# Interface edits in a minibinder against a DUF86 domain-containing protein

The starting design is a 69-residue minibinder that lays two helices across a mostly helical surface of its target, a DUF86 domain-containing protein from Alphaproteobacteria. All structures and binding outcomes here are computed rather than measured.

Target sequence: MPSLSSDREYDACEDIVTNAEAALRFTAAMTFAAFEADLLTQYAVVRCLEIISEASRRLTAETKARHPGIPWRDMADAGNLYRHAYHRVSLDIVWKTVHDQLNPITAVCRVELSRPQAP

Starting design: DEEEIAFYERQLKRINRAIDKVFLELFEVFKDKSGDPKEKKREIARLQATLAALNYKFDYVRNKLDEVE

Folding the sequences together gives this model.
């Protein structure tokens, strides 16, 4: 069956898209210097990344295998750091994640959300 | 086992809702420009401590769920 294997994966893909698009929106008109000075945006973006990380853990190995260009393991592992080390997470790493990784994973999740559902 | 999975998933949802409430409070404090700066700094520290405790509980429950799944 070439569809999402469960409501769990469908919900995970929606969470990823929603939060990736939010993080991109929050930073769209910012320089890195402005981001460094804006605690509200920093906390909002890091929370989005944490939600994305947790949602990626709900995807099956089969789904992830369809998209080997996404660093699924790194994405899942990063969530623990976001939850426990807001002050230890380098803001340049957060910034790089937003700008390098969120558009590709959004595109992947939109592909998965558009797959035909099993009858 | 299925009942145990459902139990831990409900706990994760409750913890996530509590985390979201802390973030909403943080955002309100960050936006407030009228208050005493020392009180603002103190409130942020209190909310950060609450968030740390909730994140610890989240990881505990996540680890338990991972053991069952």
């Amino acid at each position: 069956m070439p569809s999402l294997s469960s409501d769990r994966e469908y919900d995970a893909c929606e969470d990823i898209v929603t939060n990736a698009e939010a993080a991109l929106r929050f930073t769209a008109a910012m320089t890195f210097a402005a981001f460094e000075a804006d605690l509200l945006t920093q906390y909002a973006v890091v929370r989005c990344l944490e939600i994305i990380s947790e949602a990626s853990r709900r995807l099956t190995a089969e789904t992830k295998a369809r998209h080997p260009g996404i660093p699924w393991r790194d994405m899942a592992d990063a969530g623990n750091l976001y939850r426990h080390a807001y002050h230890r997470v380098s803001l340049d790493i957060v910034w790089k994640t937003v700008h390098d990784q969120l558009n590709p994973i959004t595109a992947v999740c939109r592909v998965e959300l558009s797959r035909p559902q099993a009858p | 086992d299925e009942e145990e999975i459902a139990f831990y998933e409900r706990q994760l949802k409750r913890i996530n809702r509590a985390i979201d409430k802390v973030f909403l409070e943080l955002f309100e404090v960050f936006k407030d420009k009228s208050g005493d700066p020392k009180e603002k700094k103190r409130e942020i520290a209190r909310l950060q401590a609450t968030l740390a405790a909730l994140n610890y509980k989240f990881d505990y429950v996540r680890n338990k769920l991972d053991e069952v799944e």

On binder helix 1, Phe23, Leu26, Phe27 and Phe30 cover a patch formed by target Leu39, Leu40, Tyr43 and Ala44, while binder Asn16, Ile19 and Asp20 surround target Arg47. Helix 2 forms salt bridges with target Glu54, Arg57 and Arg83.

Each variant edits the working design, meaning the best binder so far, and its edits are carried forward only if it replaces that design.

## The Leu40–Tyr43 patch and Arg83 of the target

F27M+F58A replaces Phe27, which rests against target Leu40 and Ala44, and Phe58, which lies along target Glu54 and Arg83. Predicted affinity decreases relative to the working design. No reliable bound arrangement emerges, so the loss of aromatic packing at either site is only a plausible cause.

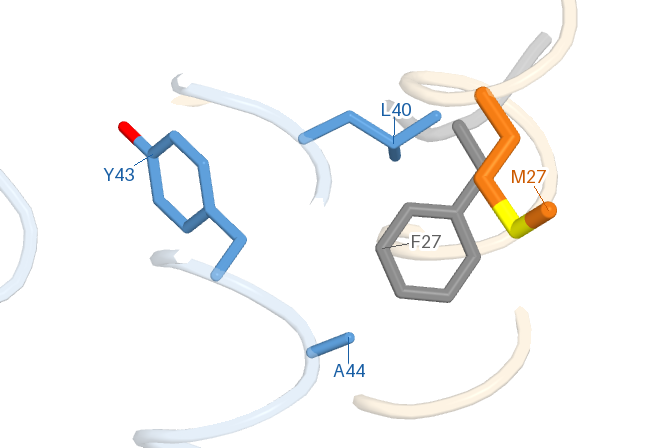
F27M beside target Leu40, Tyr43 and Ala44, with the old side chain gray, the new one orange and target residues blue. Here and below, any dashes link polar atoms that lie close in one sampled model; the text follows the consensus of the predictions, so the two can differ.

E9D+N55W alters Glu9, which grazes target Arg8, and Asn55, which contacts target Arg83 and hydrogen-bonds to its backbone. This variant is predicted to bind more tightly and becomes the working design. Binder Asp9 forms a salt bridge with target Arg8, and binder Trp55 spans target Glu50, Arg83 and Tyr86. Both the charge pair and the broad indole ring may contribute.

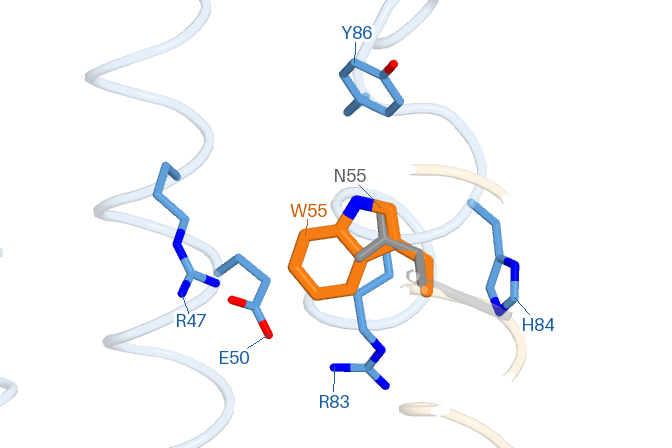
N55W among target Glu50, Arg83 and Tyr86.

F27R+D66Y changes Phe27, now against target Leu40, Tyr43 and Ala44, and Asp66, which pairs with target Arg57. The complex shows greatly impaired predicted binding. Its geometry is uncertain, but placing a charge on a nonpolar patch and removing a salt bridge could each be costly.

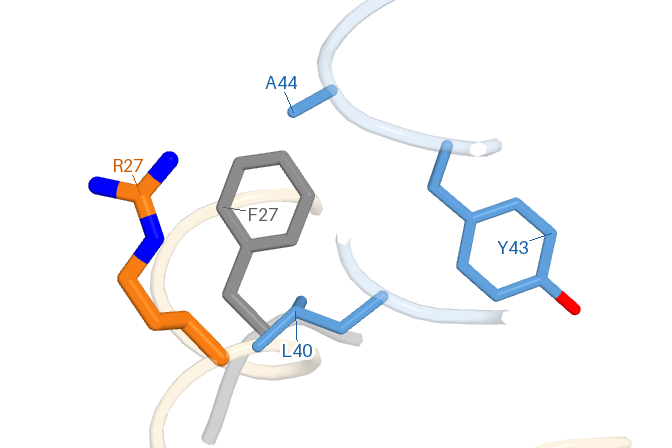
F27R beside target Leu40, Tyr43 and Ala44.

D20A+F30Y replaces Asp20, salt-bridged to target Arg47, and Phe30, which covers target Leu39, Leu40 and Tyr43. Predicted affinity falls sharply, and the binder cannot be placed with confidence. Alanine cannot pair with arginine, and the added hydroxyl may suit the leucines poorly.

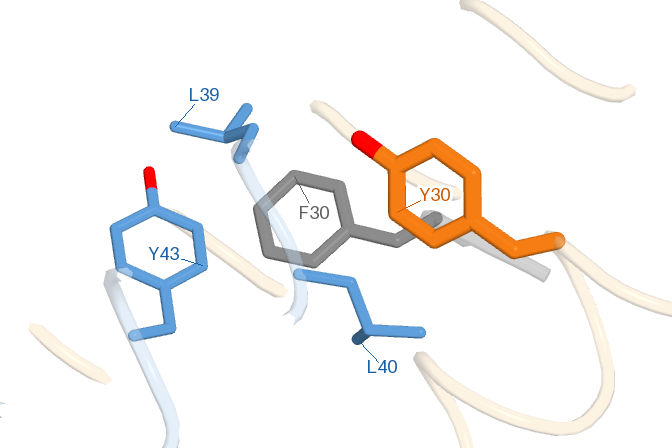
F30Y beside target Leu39, Leu40 and Tyr43.

L12M+F27Y edits Leu12, which just reaches target Glu54, and Phe27, on target Leu40, Tyr43 and Ala44. The variant is expected to bind less tightly than the working design. Binder Met12 stays marginal, while Tyr27 retains only target Leu40, suggesting that the patch does not readily accommodate a hydroxyl.

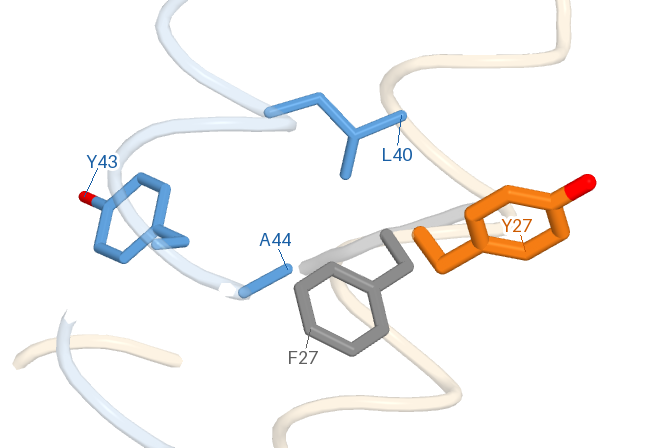
F27Y beside target Leu40, Tyr43 and Ala44.

F27Y+W55N combines the same patch edit with reversal of Trp55, which spans target Glu50, Arg83 and Tyr86. Modelled binding is severely impaired. Binder Tyr27 again keeps only target Leu40, and Asn55 contacts only target Arg83, regaining its backbone hydrogen bond. The steeper drop than with L12M+F27Y suggests that this bond is a poor substitute for the indole's surface.

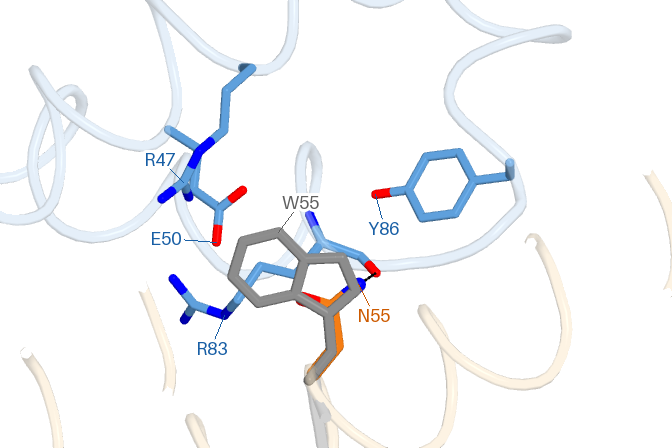
W55N among target Glu50, Arg83 and Tyr86.

F23D+Q48M changes Phe23, against target Tyr43 and Arg47, and Gln48, hydrogen-bonded to that tyrosine. Computed affinity decreases greatly. No dependable complex is obtained, possibly because target Tyr43 loses both an aromatic neighbor and a polar partner.

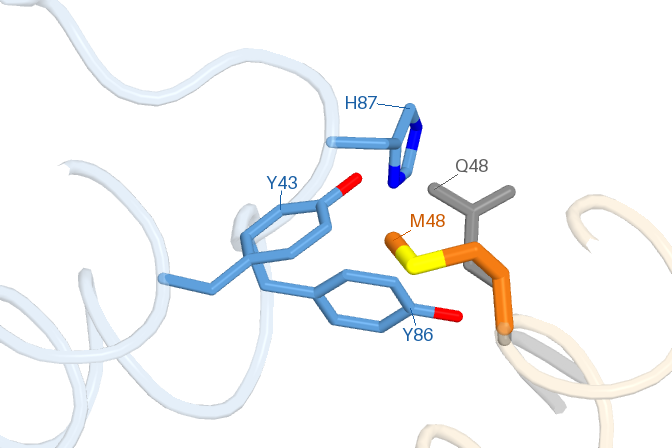
Q48M near target Tyr43, Tyr86 and His87.

A6R+F30L replaces Ala6, which has no lasting target contact, and Phe30, on target Leu39, Leu40 and Tyr43. The variant is predicted to bind more tightly and becomes the working design. Binder Leu30 keeps the same partners, so a ring appears unnecessary there, and Arg6 finds no consistent partner. Binder Trp55 gains a hydrogen bond to target Glu50, while Asp9 loses its salt bridge to target Arg8. These contacts do not clearly explain the gain.

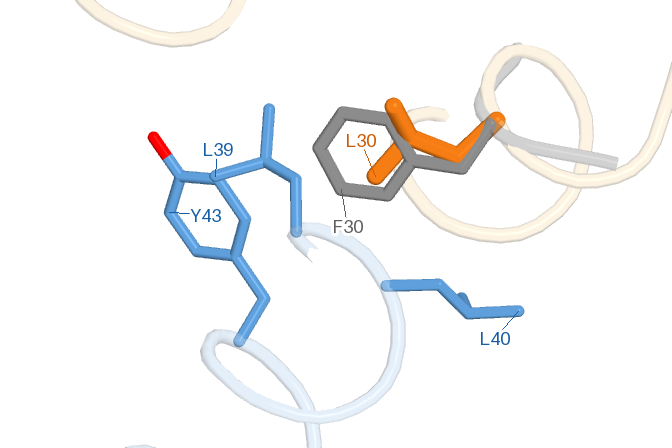
F30L beside target Leu39, Leu40 and Tyr43.

## The target helix from Tyr43 to Glu54

G35L+F58Y alters Gly35, a loop residue without a regular target partner, and Phe58, along target Glu54 and Arg83. The complex shows impaired predicted binding. Binder Tyr58 keeps those contacts and adds a hydrogen bond to target Glu54, while Leu35 remains unengaged. The contacts leave the decline unexplained, although the loop may need glycine's flexibility.

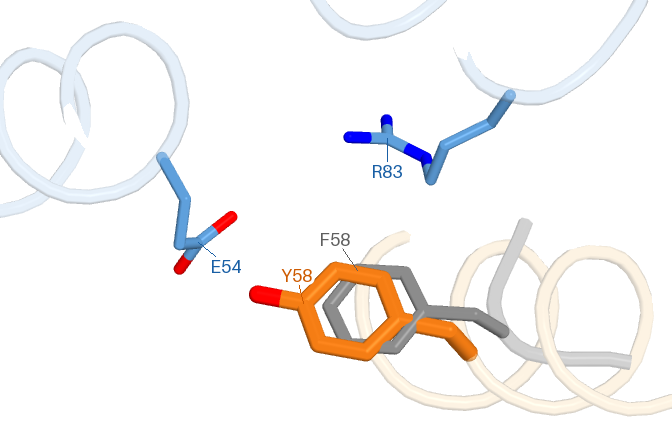
F58Y beside target Glu54 and Arg83.

N16S+F23Y edits Asn16, hydrogen-bonded to target Arg47, and Phe23, against target Tyr43 and Arg47. Predicted affinity increases, and both edits join the working design. Binder Ser16 makes hydrogen bonds with target Arg47, including through the backbone, and Tyr23 keeps its ring contacts while hydrogen-bonding to target Glu50. The binder's Asp9 salt bridge also returns. These gains apparently outweigh losses on helix 2, where Trp55 gives up its hydrogen bond to target Glu50 and contact with target Tyr86, and Phe58 leaves target Arg83.

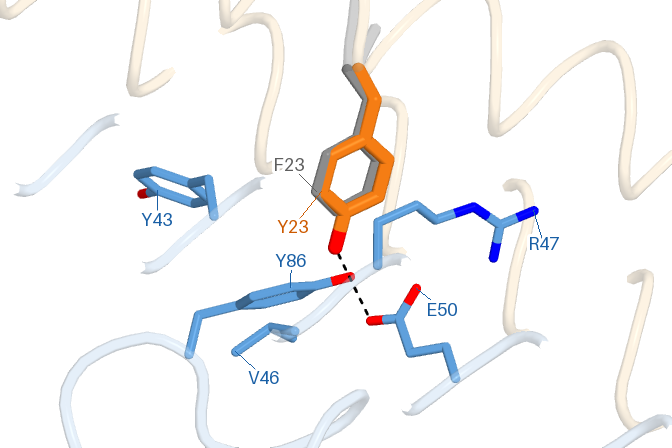
F23Y among target Tyr43, Arg47 and Glu50.

L26I+Q48E changes Leu26, which leans on target Tyr43, and Gln48, which hydrogen-bonds to it and touches target His87. The variant is expected to bind more tightly and becomes the working design. Binder Ile26 retains the tyrosine contact, and Glu48 now lies against that residue as well as hydrogen-bonding to it. A closer fit around target Tyr43 is a likely reason, though neither edit is isolated.

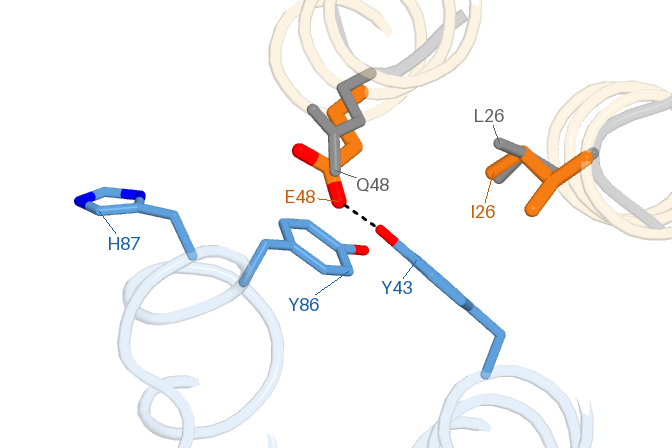
Q48E and L26I near target Tyr43, Tyr86 and His87.

L12N+I19D replaces Leu12, at the fringe of target Glu54, and Ile19, against target Arg47. Predicted binding is strongly impaired. Binder Asn12 hydrogen-bonds to target Glu54, and Asp19 forms a salt bridge with target Arg47 but sits close to target Glu50. Binder Trp55 loses its packing against target Glu50, as does Glu48 against target Tyr43. Charge repulsion and looser packing may outweigh the new polar bonds.

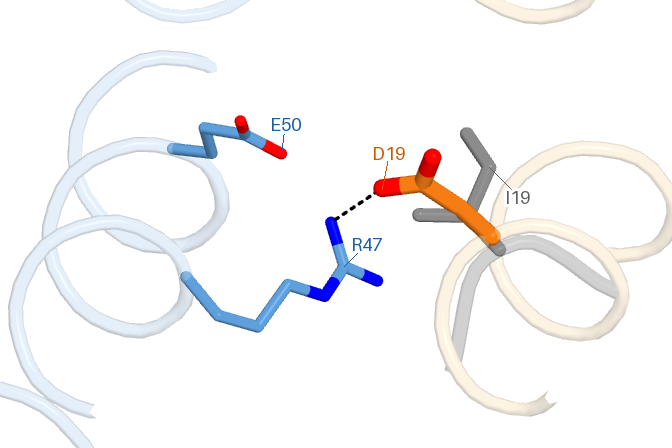
I19D beside target Arg47 and Glu50.

## Helix 2 and the target's arginines

I5E+W55F alters Ile5, against target Leu4 and Arg8, and Trp55, against target Glu50 and Arg83. Computed affinity drops steeply. Binder Glu5 keeps only target Leu4, Phe55 retains both partners, and Glu48 no longer lies against target Tyr43. The smaller ring may bury less surface, and glutamate may be a poor neighbor for leucine.

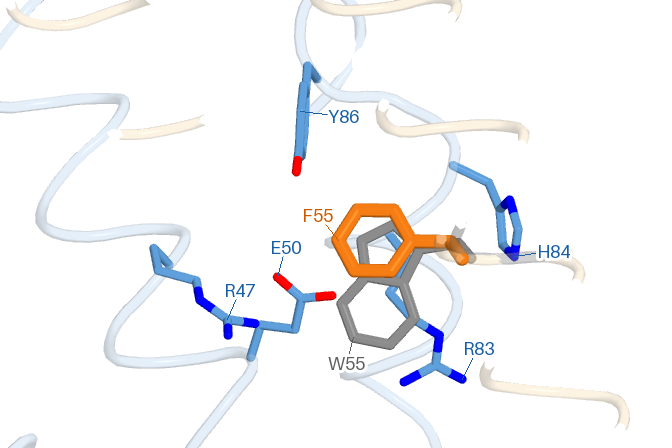
W55F among target Glu50, Arg83 and Tyr86.

I26F+W55I changes Ile26, on target Tyr43, and Trp55, on target Glu50 and Arg83. The variant is predicted to bind far less tightly. Binder Phe26 still meets target Tyr43, while Ile55 touches target Arg83 and His84. Target Tyr43 loses its contact with binder Leu30 and hydrogen bond with binder Glu48, and target Glu50 loses its hydrogen bond with binder Tyr23. Extra bulk at position 26, reduced reach at 55, or both may unsettle this cluster.

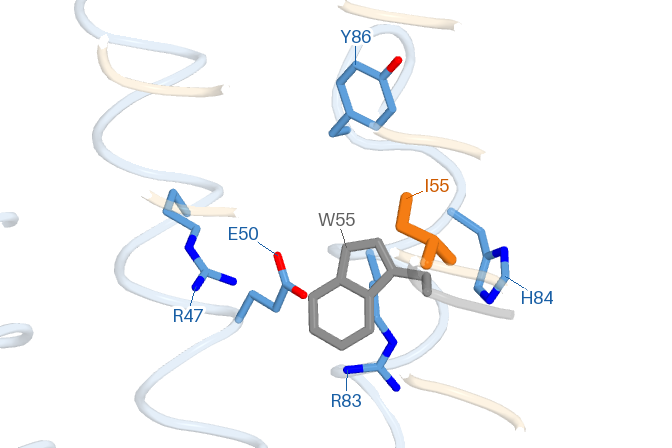
W55I among target Glu50, Arg83 and His84.

I26Y+R62Q edits Ile26, on target Tyr43, and Arg62, which pairs with target Glu54, lies against target Arg57 and approaches target Arg8. The complex shows much poorer predicted binding, with no well-defined arrangement. Crowding at position 26 and loss of the salt bridge are both possible causes.

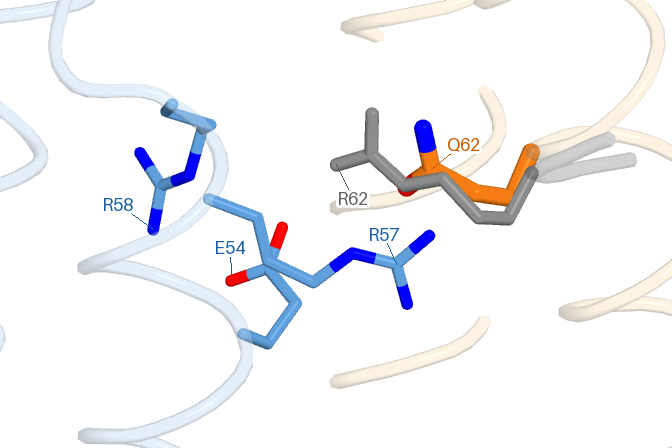
R62Q near target Glu54, Arg57 and Arg58.

D20E+D59N replaces Asp20 and Asp59, salt-bridged to target Arg47 and Arg83 respectively. Predicted affinity decreases greatly. Binder Glu20 preserves its bridge, but Asn59 only brushes target Arg83, and Glu48 loses its packing against target Tyr43. Neutralizing position 59 seems the likelier cause, although the longer side chain at 20 may also matter.

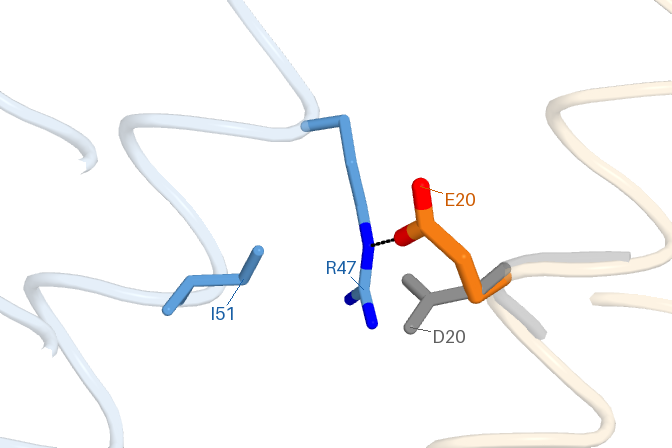
D20E beside target Arg47 and Ile51.

L51T+R62F changes Leu51, against target Tyr86, and Arg62, paired with target Glu54 alongside target Arg57. The variant is expected to bind far less tightly. Binder Thr51 has no stable contact, Phe62 touches only target Arg57, and Glu2 leaves target Leu4. A new salt bridge from binder Asp59 to target Arg57 apparently cannot offset the lost packing and charge pair.

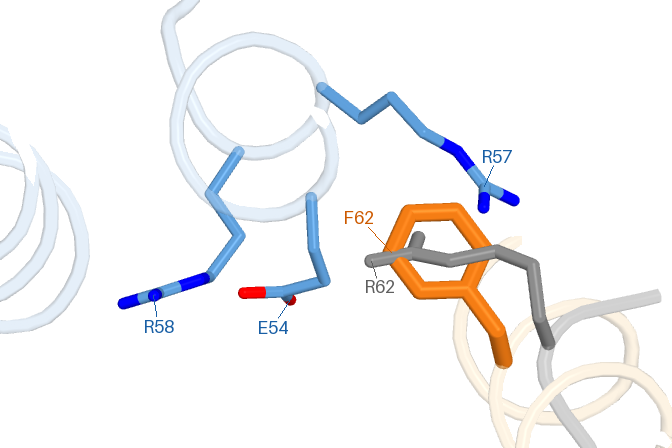
R62F near target Glu54, Arg57 and Arg58.

## The interface as a whole

The best design carries A6R+E9D+N16S+F23Y+L26I+F30L+Q48E+N55W. It is predicted to bind far better than the starting design, and its interface is modelled with confidence.

Final sequence: DEEEIRFYDRQLKRISRAIDKVYLEIFEVLKDKSGDPKEKKREIARLEATLAALWYKFDYVRNKLDEVE

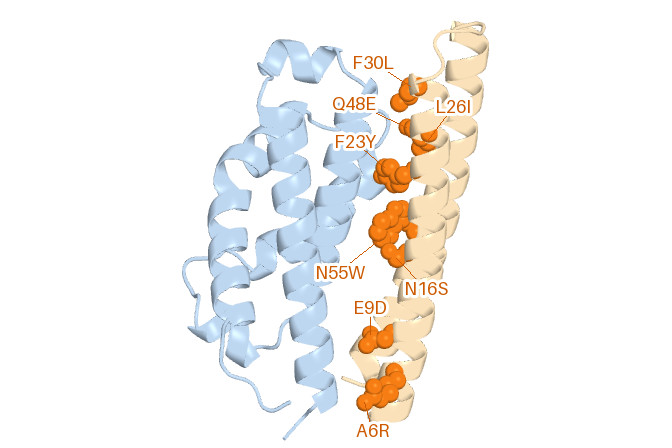
The final complex, with the target pale blue, the binder pale orange and side chains that differ from the start as orange spheres.

Because edits come in pairs, preferences at single positions are inferences. The predictions favor nonpolar cover for the target's Leu39–Ala44 patch, with phenylalanine at binder position 27 and aliphatic residues at 26 and 30, and with binder Glu48 hydrogen-bonding to target Tyr43. At the center they favor binder Ser16, Ile19 and Asp20 around target Arg47, a tyrosine at 23 reaching target Glu50, a tryptophan at 55 across target Glu50 and Arg83, and nonpolar binder Leu51 and Phe58. They also favor matched charges, with acids at binder positions 9, 59 and 66 facing target arginines and binder Arg62 facing target Glu54.

The predictions disfavor variants that replace binder Phe27, shrink Trp55, put an aromatic ring at 26, place an acid at 19 or 23 near target Glu50, or remove the charge at 20, 59, 62 or 66. An added hydrogen bond or salt bridge does not by itself ensure better predicted binding.